The target is a bacterial TfoX N-terminal domain-containing protein: MAYSEDIATHIRQALAHLPDVEEKKMFGGLAFMVNNKMCMTANANRMMCRIDPALHEEALQREGCTTVVMKGREYRGYVYIHADSLKTPADFDYWVSLAVDFNEKIKDA

The starting binder is a 115-residue nanobody: QVQLQESGGGLVQAGGSLRLSCAVSGISVDYLLVYWYRQAPGKQRELVAIIFGSGGPAYADSAKGRFTISRDNTKNTVYLQMDNLKPEDTAVYYCNADYGVSNYWGQGTQVTVSS

Predicted complex (target, then binder):
Amino acid sequence: MAYSEDIATHIRQALAHLPDVEEKKMFGGLAFMVNNKMCMTANANRMMCRIDPALHEEALQREGCTTVVMKGREYRGYVYIHADSLKTPADFDYWVSLAVDFNEKIKDA
Amino acid sequence: QVQLQESGGGLVQAGGSLRLSCAVSGISVDYLLVYWYRQAPGKQRELVAIIFGSGGPAYADSAKGRFTISRDNTKNTVYLQMDNLKPEDTAVYYCNADYGVSNYWGQGTQVTVSS
């Protein structure tokens, strides 16, 4: 199991203002749990974000964004963003805002 | 339409085992991110384990090495195998899943571990 410490550090910093953030090793990387729900992961050469499924097609228009696929099954609302598209804090902030907004919608856990 | 039903709780002595089930109807469990949470009286609900797609499971520190989450797609059911139970594992255990912006809960199953 491997993940980019650079991606992980950026996610950690971007979520630093939120209460109830925990880090768990899962899904081949480092998952960031917010309000006891999976929010984002740092992987070896990409970041995964959970976003509102209604935004999925719009999100795919951004460079480096692809749908999460597991054993041939596509997961709407789950996207990978390749590390090459995460060069600045602003790049991270965009995806973090979408992931946090979605987490707020489902946090009633 | 989507429903989750927990079962398998009960009274067990410390060191014993229980297997909890979360039967899912209305959608294939393959589409779901499924969590097990637990809540003891007077405490906050806490994550115990999570399973998603074909990805590996994850566990809270208190469950690591003692609990195993798994999925049986033919029965559309998620399991929590709990071994070497301790009195501090006493709680109501809930399965939870989200799909889209919807959030689904079972009613919970009581696990009581006597010393």
């Amino acid at each position: 199991m491997a993940y980019s410490e650079d991606i992980a550090t950026h996610i950690r910093q971007a979520l630093a203002h939120l209460p109830d953030v925990e880090e768990k090793k899962m899904f081949g990387g480092l998952a960031f749990m917010v309000n006891n729900k999976m929010c984002m992961t740092a992987n070896a050469n990409r970041m995964m974000c959970r976003i509102d499924p209604a935004l999925h097609e719009e999100a795919l228009q951004r460079e480096g964004c692809t749908t999460v696929v597991m054993k041939g099954r596509e997961y709407r609302g789950y996207v990978y963003i390749h590390a090459d598209s995460l060069k600045t804090p602003a790049d991270f902030d965009y995806w973090v805002s979408l992931a946090v907004d979605f987490n707020e919608k489902i946090k009633d856990a | 339409q989507v429903q989750l039903q927990e079962s398998g709780g009960g009274l067990v002595q410390a060191g014993g085992s229980l297997r909890l089930s979360c039967a899912v109807s209305g959608i294939s469990v393959d589409y779901l991110l499924v969590y097990w949470y637990r809540q003891a009286p007077g405490k906050q609900r806490e994550l115990v384990a999570i399973i998603f797609g074909s990805g590996g499971p994850a566990y809270a520190d208190s469950a690591k090495g003692r609990f195993t989450i798994s999925r049986d797609n033919t029965k559309n059911t998620v399991y929590l195998q709990m071994d070497n139970l301790k009195p501090e594992d006493t709680a109501v255990y809930y399965c939870n899943a989200d799909y889209g912006v919807s959030n689904y809960w079972g009613q919970g199953t009581q696990v009581t571990v006597s010393s």

The site mixes greasy and positively charged surfaces. The target's M26, M33, M38, M70, Y75 and Y78 offer hydrophobic contact, while its K24, K37, R50, K71 and R73 supply charge. The nanobody meets them with all three CDR loops and part of its framework.

Residues are numbered sequentially along each chain, without an antibody numbering scheme. Each candidate makes one or two swaps in the parent sequence, the best nanobody so far, and is compared with it. Every structure and binding outcome here is a prediction, with no measured affinity behind it.

## A58L and G100E

What happens when two small residues grow? A58 in CDR2 rests on the target's M26, and G100 in CDR3 only grazes the target's P53, F102 and I106.

The modelled interaction gets stronger, and both swaps enter the parent sequence. L58 reaches the target's K24 as well as M26, and E100 settles against its P53. The longer side chains probably fill unused space, though a few contacts elsewhere are lost and neither swap can take sole credit.

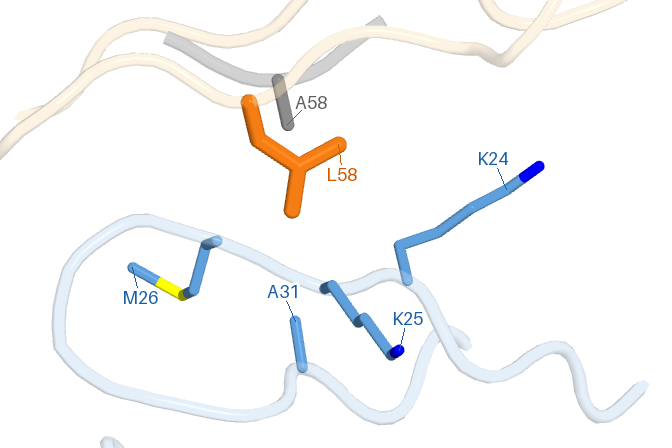
A58L near the target's K24, K25, M26 and A31, with the old side chain gray, the new one orange and target residues blue. The close-ups each come from a single predicted structure, whose polar contacts are dashed; only those that persist from model to model count as bonds in the text.

## Y31L

Can leucine stand in for a CDR1 tyrosine that lies against the target's R73 and hydrogen-bonds to it?

It can: the predicted interaction strengthens, and Y31L is kept. L31 still touches R73 but cannot make the hydrogen bond. A slimmer side chain may fit the arginine's hydrocarbon stem more comfortably, and an exposed hydrogen bond is often worth little because water can replace it.

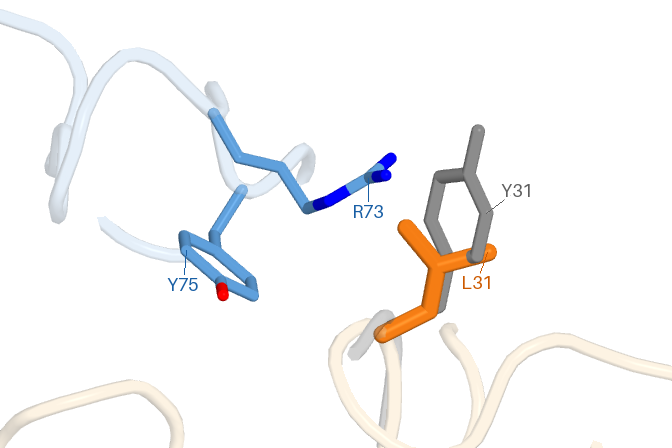
Y31L beside the target's R73 and Y75.

## L31E and F52W

How about a negative charge in CDR1 and a larger ring in CDR2? L31 touches the target's R73, while F52 sits among the target's M70, Y75 and Y78.

The modelled interaction gets much weaker, so the parent stands. E31 forms a salt bridge with R73, and W52 reaches the target's M38, M48 and V68 while leaving Y75. The tryptophan may be too bulky to sit as phenylalanine does, but the glutamate could also be responsible.

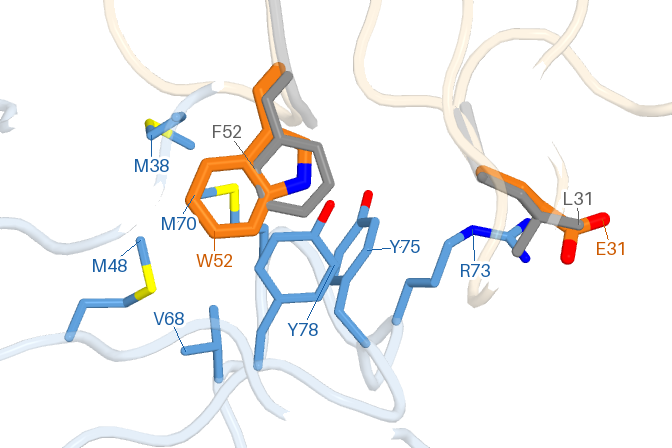
L31E and F52W among the target's M38, M48, V68, M70, R73, Y75 and Y78.

## F52M and D98E

What do two conservative swaps do? F52 contacts the target's M70, Y75 and Y78, and D98 in CDR3 forms salt bridges with the target's K37 and R50.

Together they weaken the computed interaction and are dropped. M52 loses Y75. E98 keeps the salt bridges, but the nanobody's N96 no longer hydrogen-bonds to K37, and its L33 loses contact with R50. Glutamate's extra carbon may disturb this network, and methionine may replace a flat ring poorly.

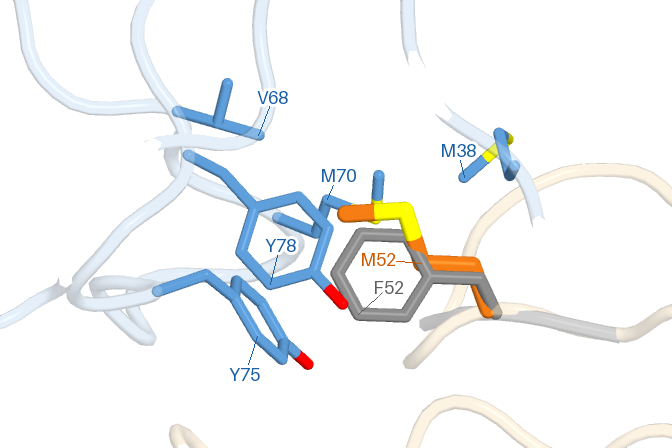
F52M with the target's M38, V68, M70, Y75 and Y78.

## F52M and S54D

What if methionine at 52 comes with an acid nearby? F52 lies on the target's M70, Y75 and Y78, and S54, also in CDR2, touches the target's K71.

The result is a far weaker modelled interaction, and neither swap stays. M52 keeps the ring's partners, and D54 adds a salt bridge to K71, so the contacts do not explain the drop. An exposed salt bridge may simply not repay the cost of shedding water.

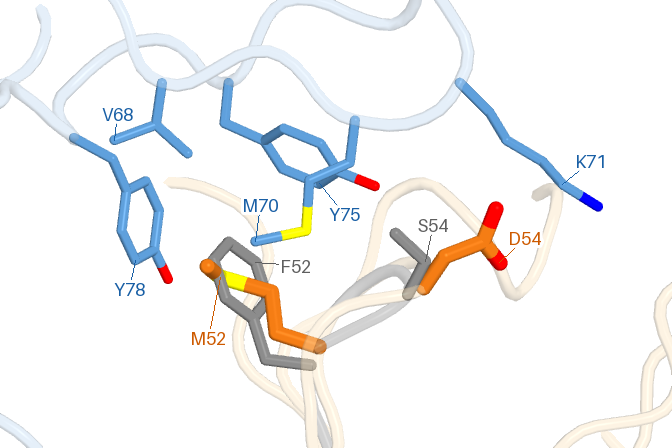
F52M and S54D near the target's V68, M70, K71, Y75 and Y78.

## V101S and N103S

How does CDR3 respond to a pair of serines? In the parent, V101 leans on the target's P53 and F102, and N103 touches the target's A109.

The predicted interaction grows stronger, and both serines join the parent sequence. S101 only skims the surface. S103 keeps A109 and adds a hydrogen bond to the target's K37, while the framework's W105 gains one to the backbone of A109. Smaller side chains may let the loop settle into better polar contacts, although their separate effects are unknown.

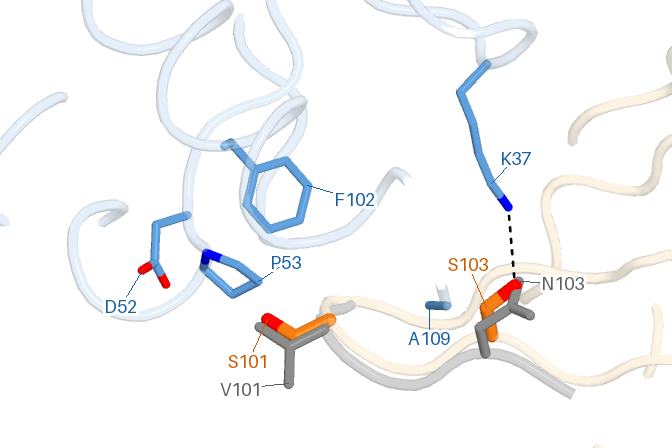
V101S and N103S with the target's K37, D52, P53, F102 and A109.

## L31F and E100P

What comes of putting rings at 31 and 100? L31 meets the target's R73, and E100 now lies against the target's P53 and R76.

The modelled interaction weakens sharply, and the parent is retained. F31 still meets R73, while P100 keeps P53 but loses R76. Proline removes a negative charge beside an arginine and restricts the backbone, either of which could hurt. A bulky ring at 31 may contribute too.

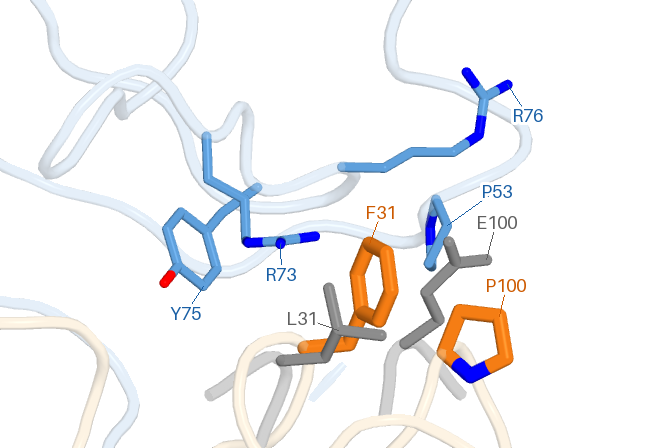
L31F and E100P by the target's P53, R73, Y75 and R76.

## Y35A and L58Y

Can the nanobody give up one tyrosine and gain another? Y35 in CDR1 lies along the target's K37 and hydrogen-bonds to its R50 and its M38 backbone. L58 covers the target's K24 and M26.

This candidate is set aside, with a much weaker predicted interaction. Y58 keeps the leucine's partners and adds a hydrogen bond to K24, but A35 makes no lasting contact, and the nanobody's L33 loses the target's R50 and Y78. Removing the well-connected Y35 is the likelier cause, though it is not tested alone.

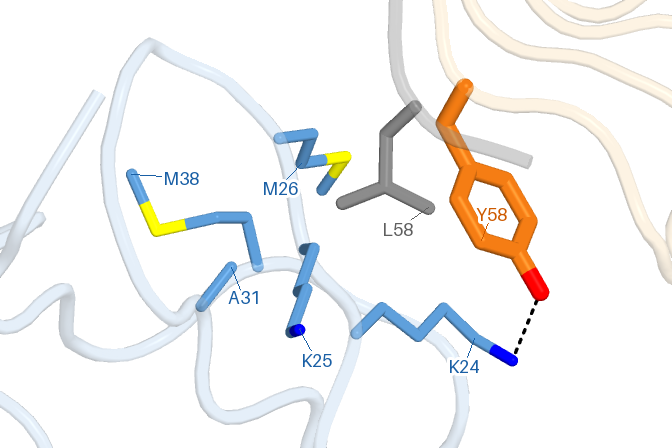
L58Y near the target's K24, K25, M26, A31 and M38.

## D30E and G53Q

Is there room for a longer acid and a glutamine? D30 in CDR1 lies against the target's R73, forms a salt bridge with it, and makes a backbone hydrogen bond to the target's Y75. G53 in CDR2 just brushes the target's M70 and Y75.

The modelled interaction is essentially unchanged, and so is the parent. E30 keeps only the backbone bond. Q53 rests on M70 and Y75 and hydrogen-bonds to the target's Y78, while the nanobody's F52 shifts off M70. Gains and losses may cancel.

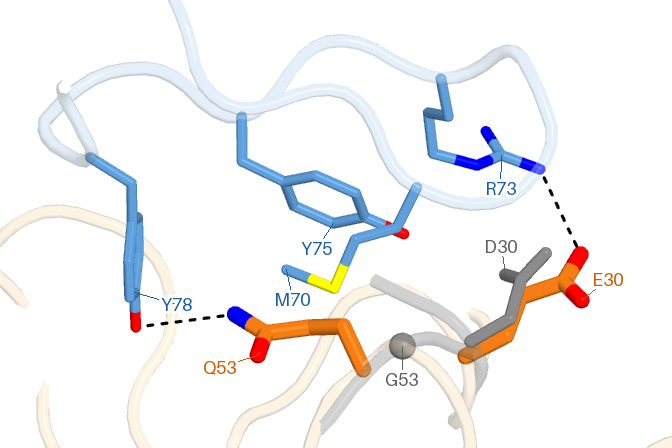
D30E and G53Q alongside the target's M70, R73, Y75 and Y78.

## G53W

And if that glycine, with its light touch on the target's M70 and Y75, becomes tryptophan?

The computed interaction becomes far weaker, so glycine stays. W53 contacts the target's M70, Y75 and Y78, but the nanobody's L33 loses R50 and Y78, and its I50 loses the target's M38. Glutamine is tolerated here in the previous pair, so the trouble is probably a large, rigid ring displacing its neighbours.

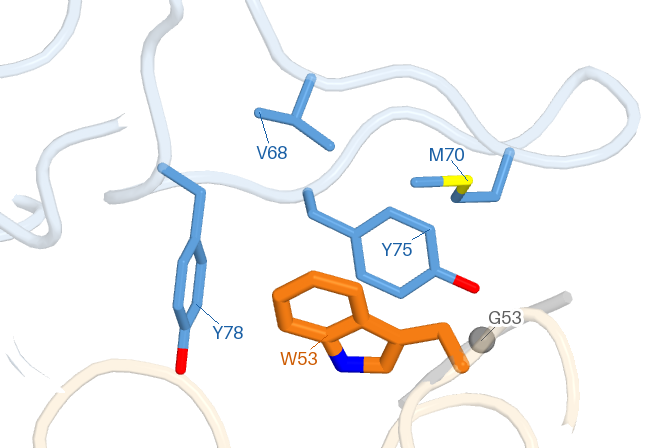
G53W against the target's V68, M70, Y75 and Y78.

## F52M and S54D with the CDR3 serines

How does this pair fare now that the parent carries S101 and S103? F52 still contacts the target's M70, Y75 and Y78, and S54 the target's K71.

Again the modelled interaction gets weaker, by less this time, and the pair is discarded. M52 loses M70, and D54 touches K71 without a salt bridge. The contacts differ from before but the direction is the same, suggesting that at least one swap suits this patch poorly.

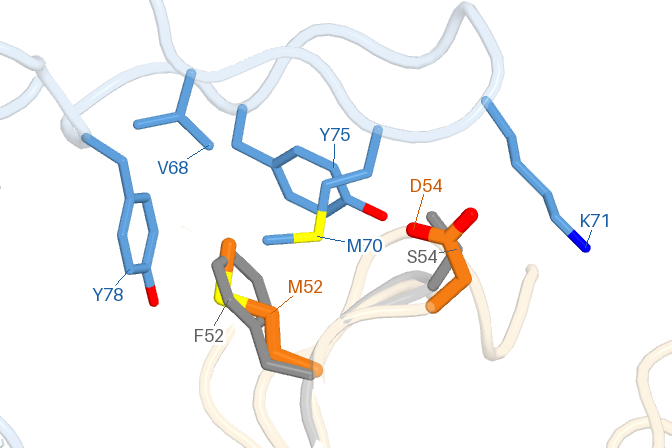
F52M and S54D in the updated parent, with the target's V68, M70, K71, Y75 and Y78.

## D30E and L31K

What does a neighbouring acid and base do at the target's R73? D30 holds it in a salt bridge and bonds through the backbone to the target's Y75, while L31 rests against the arginine.

The predicted interaction holds about level, and the parent carries on. E30 keeps the salt bridge and backbone bond, and K31 brings its positive charge near that of R73. Water and the adjacent glutamate may soften the repulsion.

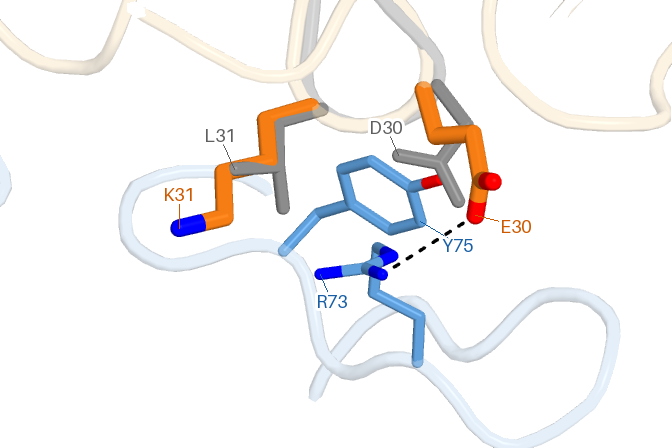
D30E and L31K next to the target's R73 and Y75.

## G55M

What does methionine do in place of G55, a CDR2 residue in only faint contact with the target's M70?

It makes little difference to the modelled interaction and is not adopted. M55 lies against the target's M26 and M70, while the nanobody's D30 loses some contact with R73. The added hydrophobic contact may only just pay for ordering a flexible side chain.

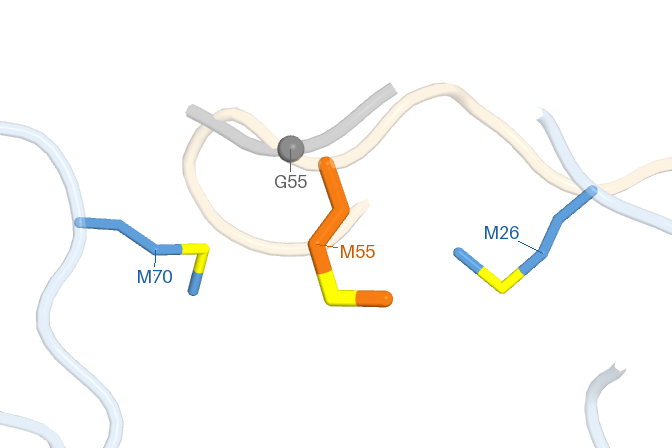
G55M with the target's M26 and M70.

## F52L and D98S

Can smaller residues do the work of F52, set among the target's M70, Y75 and Y78, and D98, paired with the target's K37 and R50?

The computed interaction weakens, and both swaps are left out. L52 keeps the same neighbours. S98 hydrogen-bonds to R50, but the salt bridges vanish, as do the hydrogen bonds from the nanobody's N96 and S103 to K37. The missing charge is a plausible cause, though leucine may share the blame.

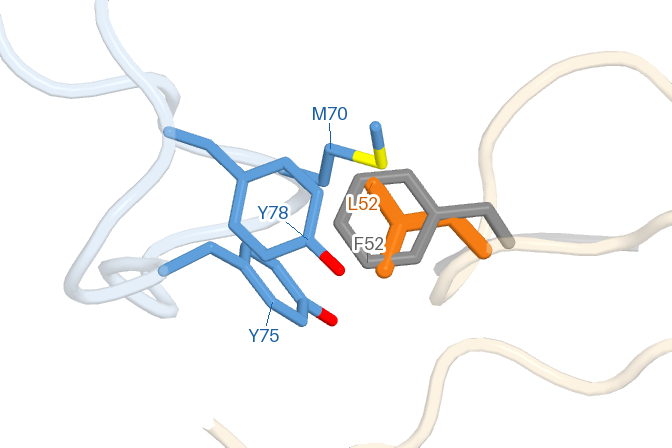
F52L amid the target's M70, Y75 and Y78.

## F52L and E100D

What if leucine at 52 is paired with a shorter acid at 100? F52 touches the target's M70, Y75 and Y78, and E100 the target's P53 and R76.

A large drop in the modelled interaction leaves the parent in place. L52 again keeps its partners, but D100 loses R76 and only grazes the target's P53 and F102. Glutamate's reach may matter as well as its charge, although the lost ring at 52 clouds that reading.

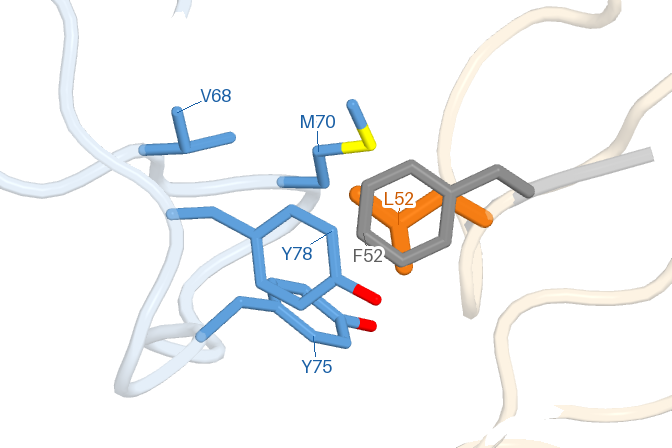
F52L beside the target's V68, M70, Y75 and Y78.

## D98G

What happens when D98 loses its side chain, which forms salt bridges with the target's K37 and R50?

The predicted interaction gets weaker, and the aspartate stays. G98 has no persistent contact with the target, and the nanobody's N96 and S103 lose their hydrogen bonds to K37. The N96 bond also disappears with glutamate or serine at 98, suggesting that aspartate has both the charge and the length to hold the lysine in place.

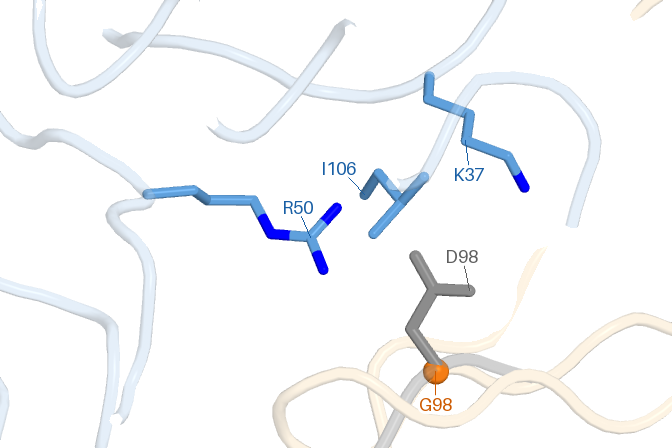
D98G by the target's K37, R50 and I106.

## What this target wants

The best design carries Y31L, A58L, G100E, V101S and N103S: QVQLQESGGGLVQAGGSLRLSCAVSGISVDLLLVYWYRQAPGKQRELVAIIFGSGGPLYADSAKGRFTISRDNTKNTVYLQMDNLKPEDTAVYYCNADYESSSYWGQGTQVTVSS

Its modelled interaction is much stronger than that of the starting nanobody, and the interface is predicted with confidence.

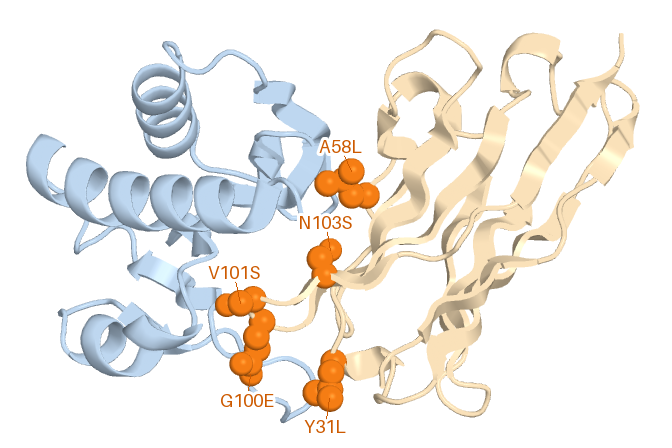
The whole final complex, with the target pale blue, the nanobody pale orange and the side chains that differ from the start as orange spheres.

The predictions favor a polar network around the target's K37 and R50, built from a short acid at nanobody position 98, tyrosine at 35, and hydrogen-bonding residues at 96 and 103. They also favor phenylalanine at 52 against the target's M70, Y75 and Y78. Every candidate replacing it has a weaker predicted interaction, though each also carries a second swap.

Around these, the models favor leucine at 31 against the target's R73 and at 58 over its K24 and M26, a long acid at 100 beside its P53 and R76, and serines at 101 and 103. Only the leucine at 31 is tested alone. Either acid appears acceptable at 30, and methionine at 55 brings no predicted gain.

The predictions argue against a bulky ring at 53 and against stripping the side chain from 98. With less certainty, they disfavor alanine at 35, aspartate at 54, and proline or aspartate at 100. On this target, an extra salt bridge or hydrophobic contact is not enough to promise a stronger modelled interaction, especially when it unsettles the contacts already there.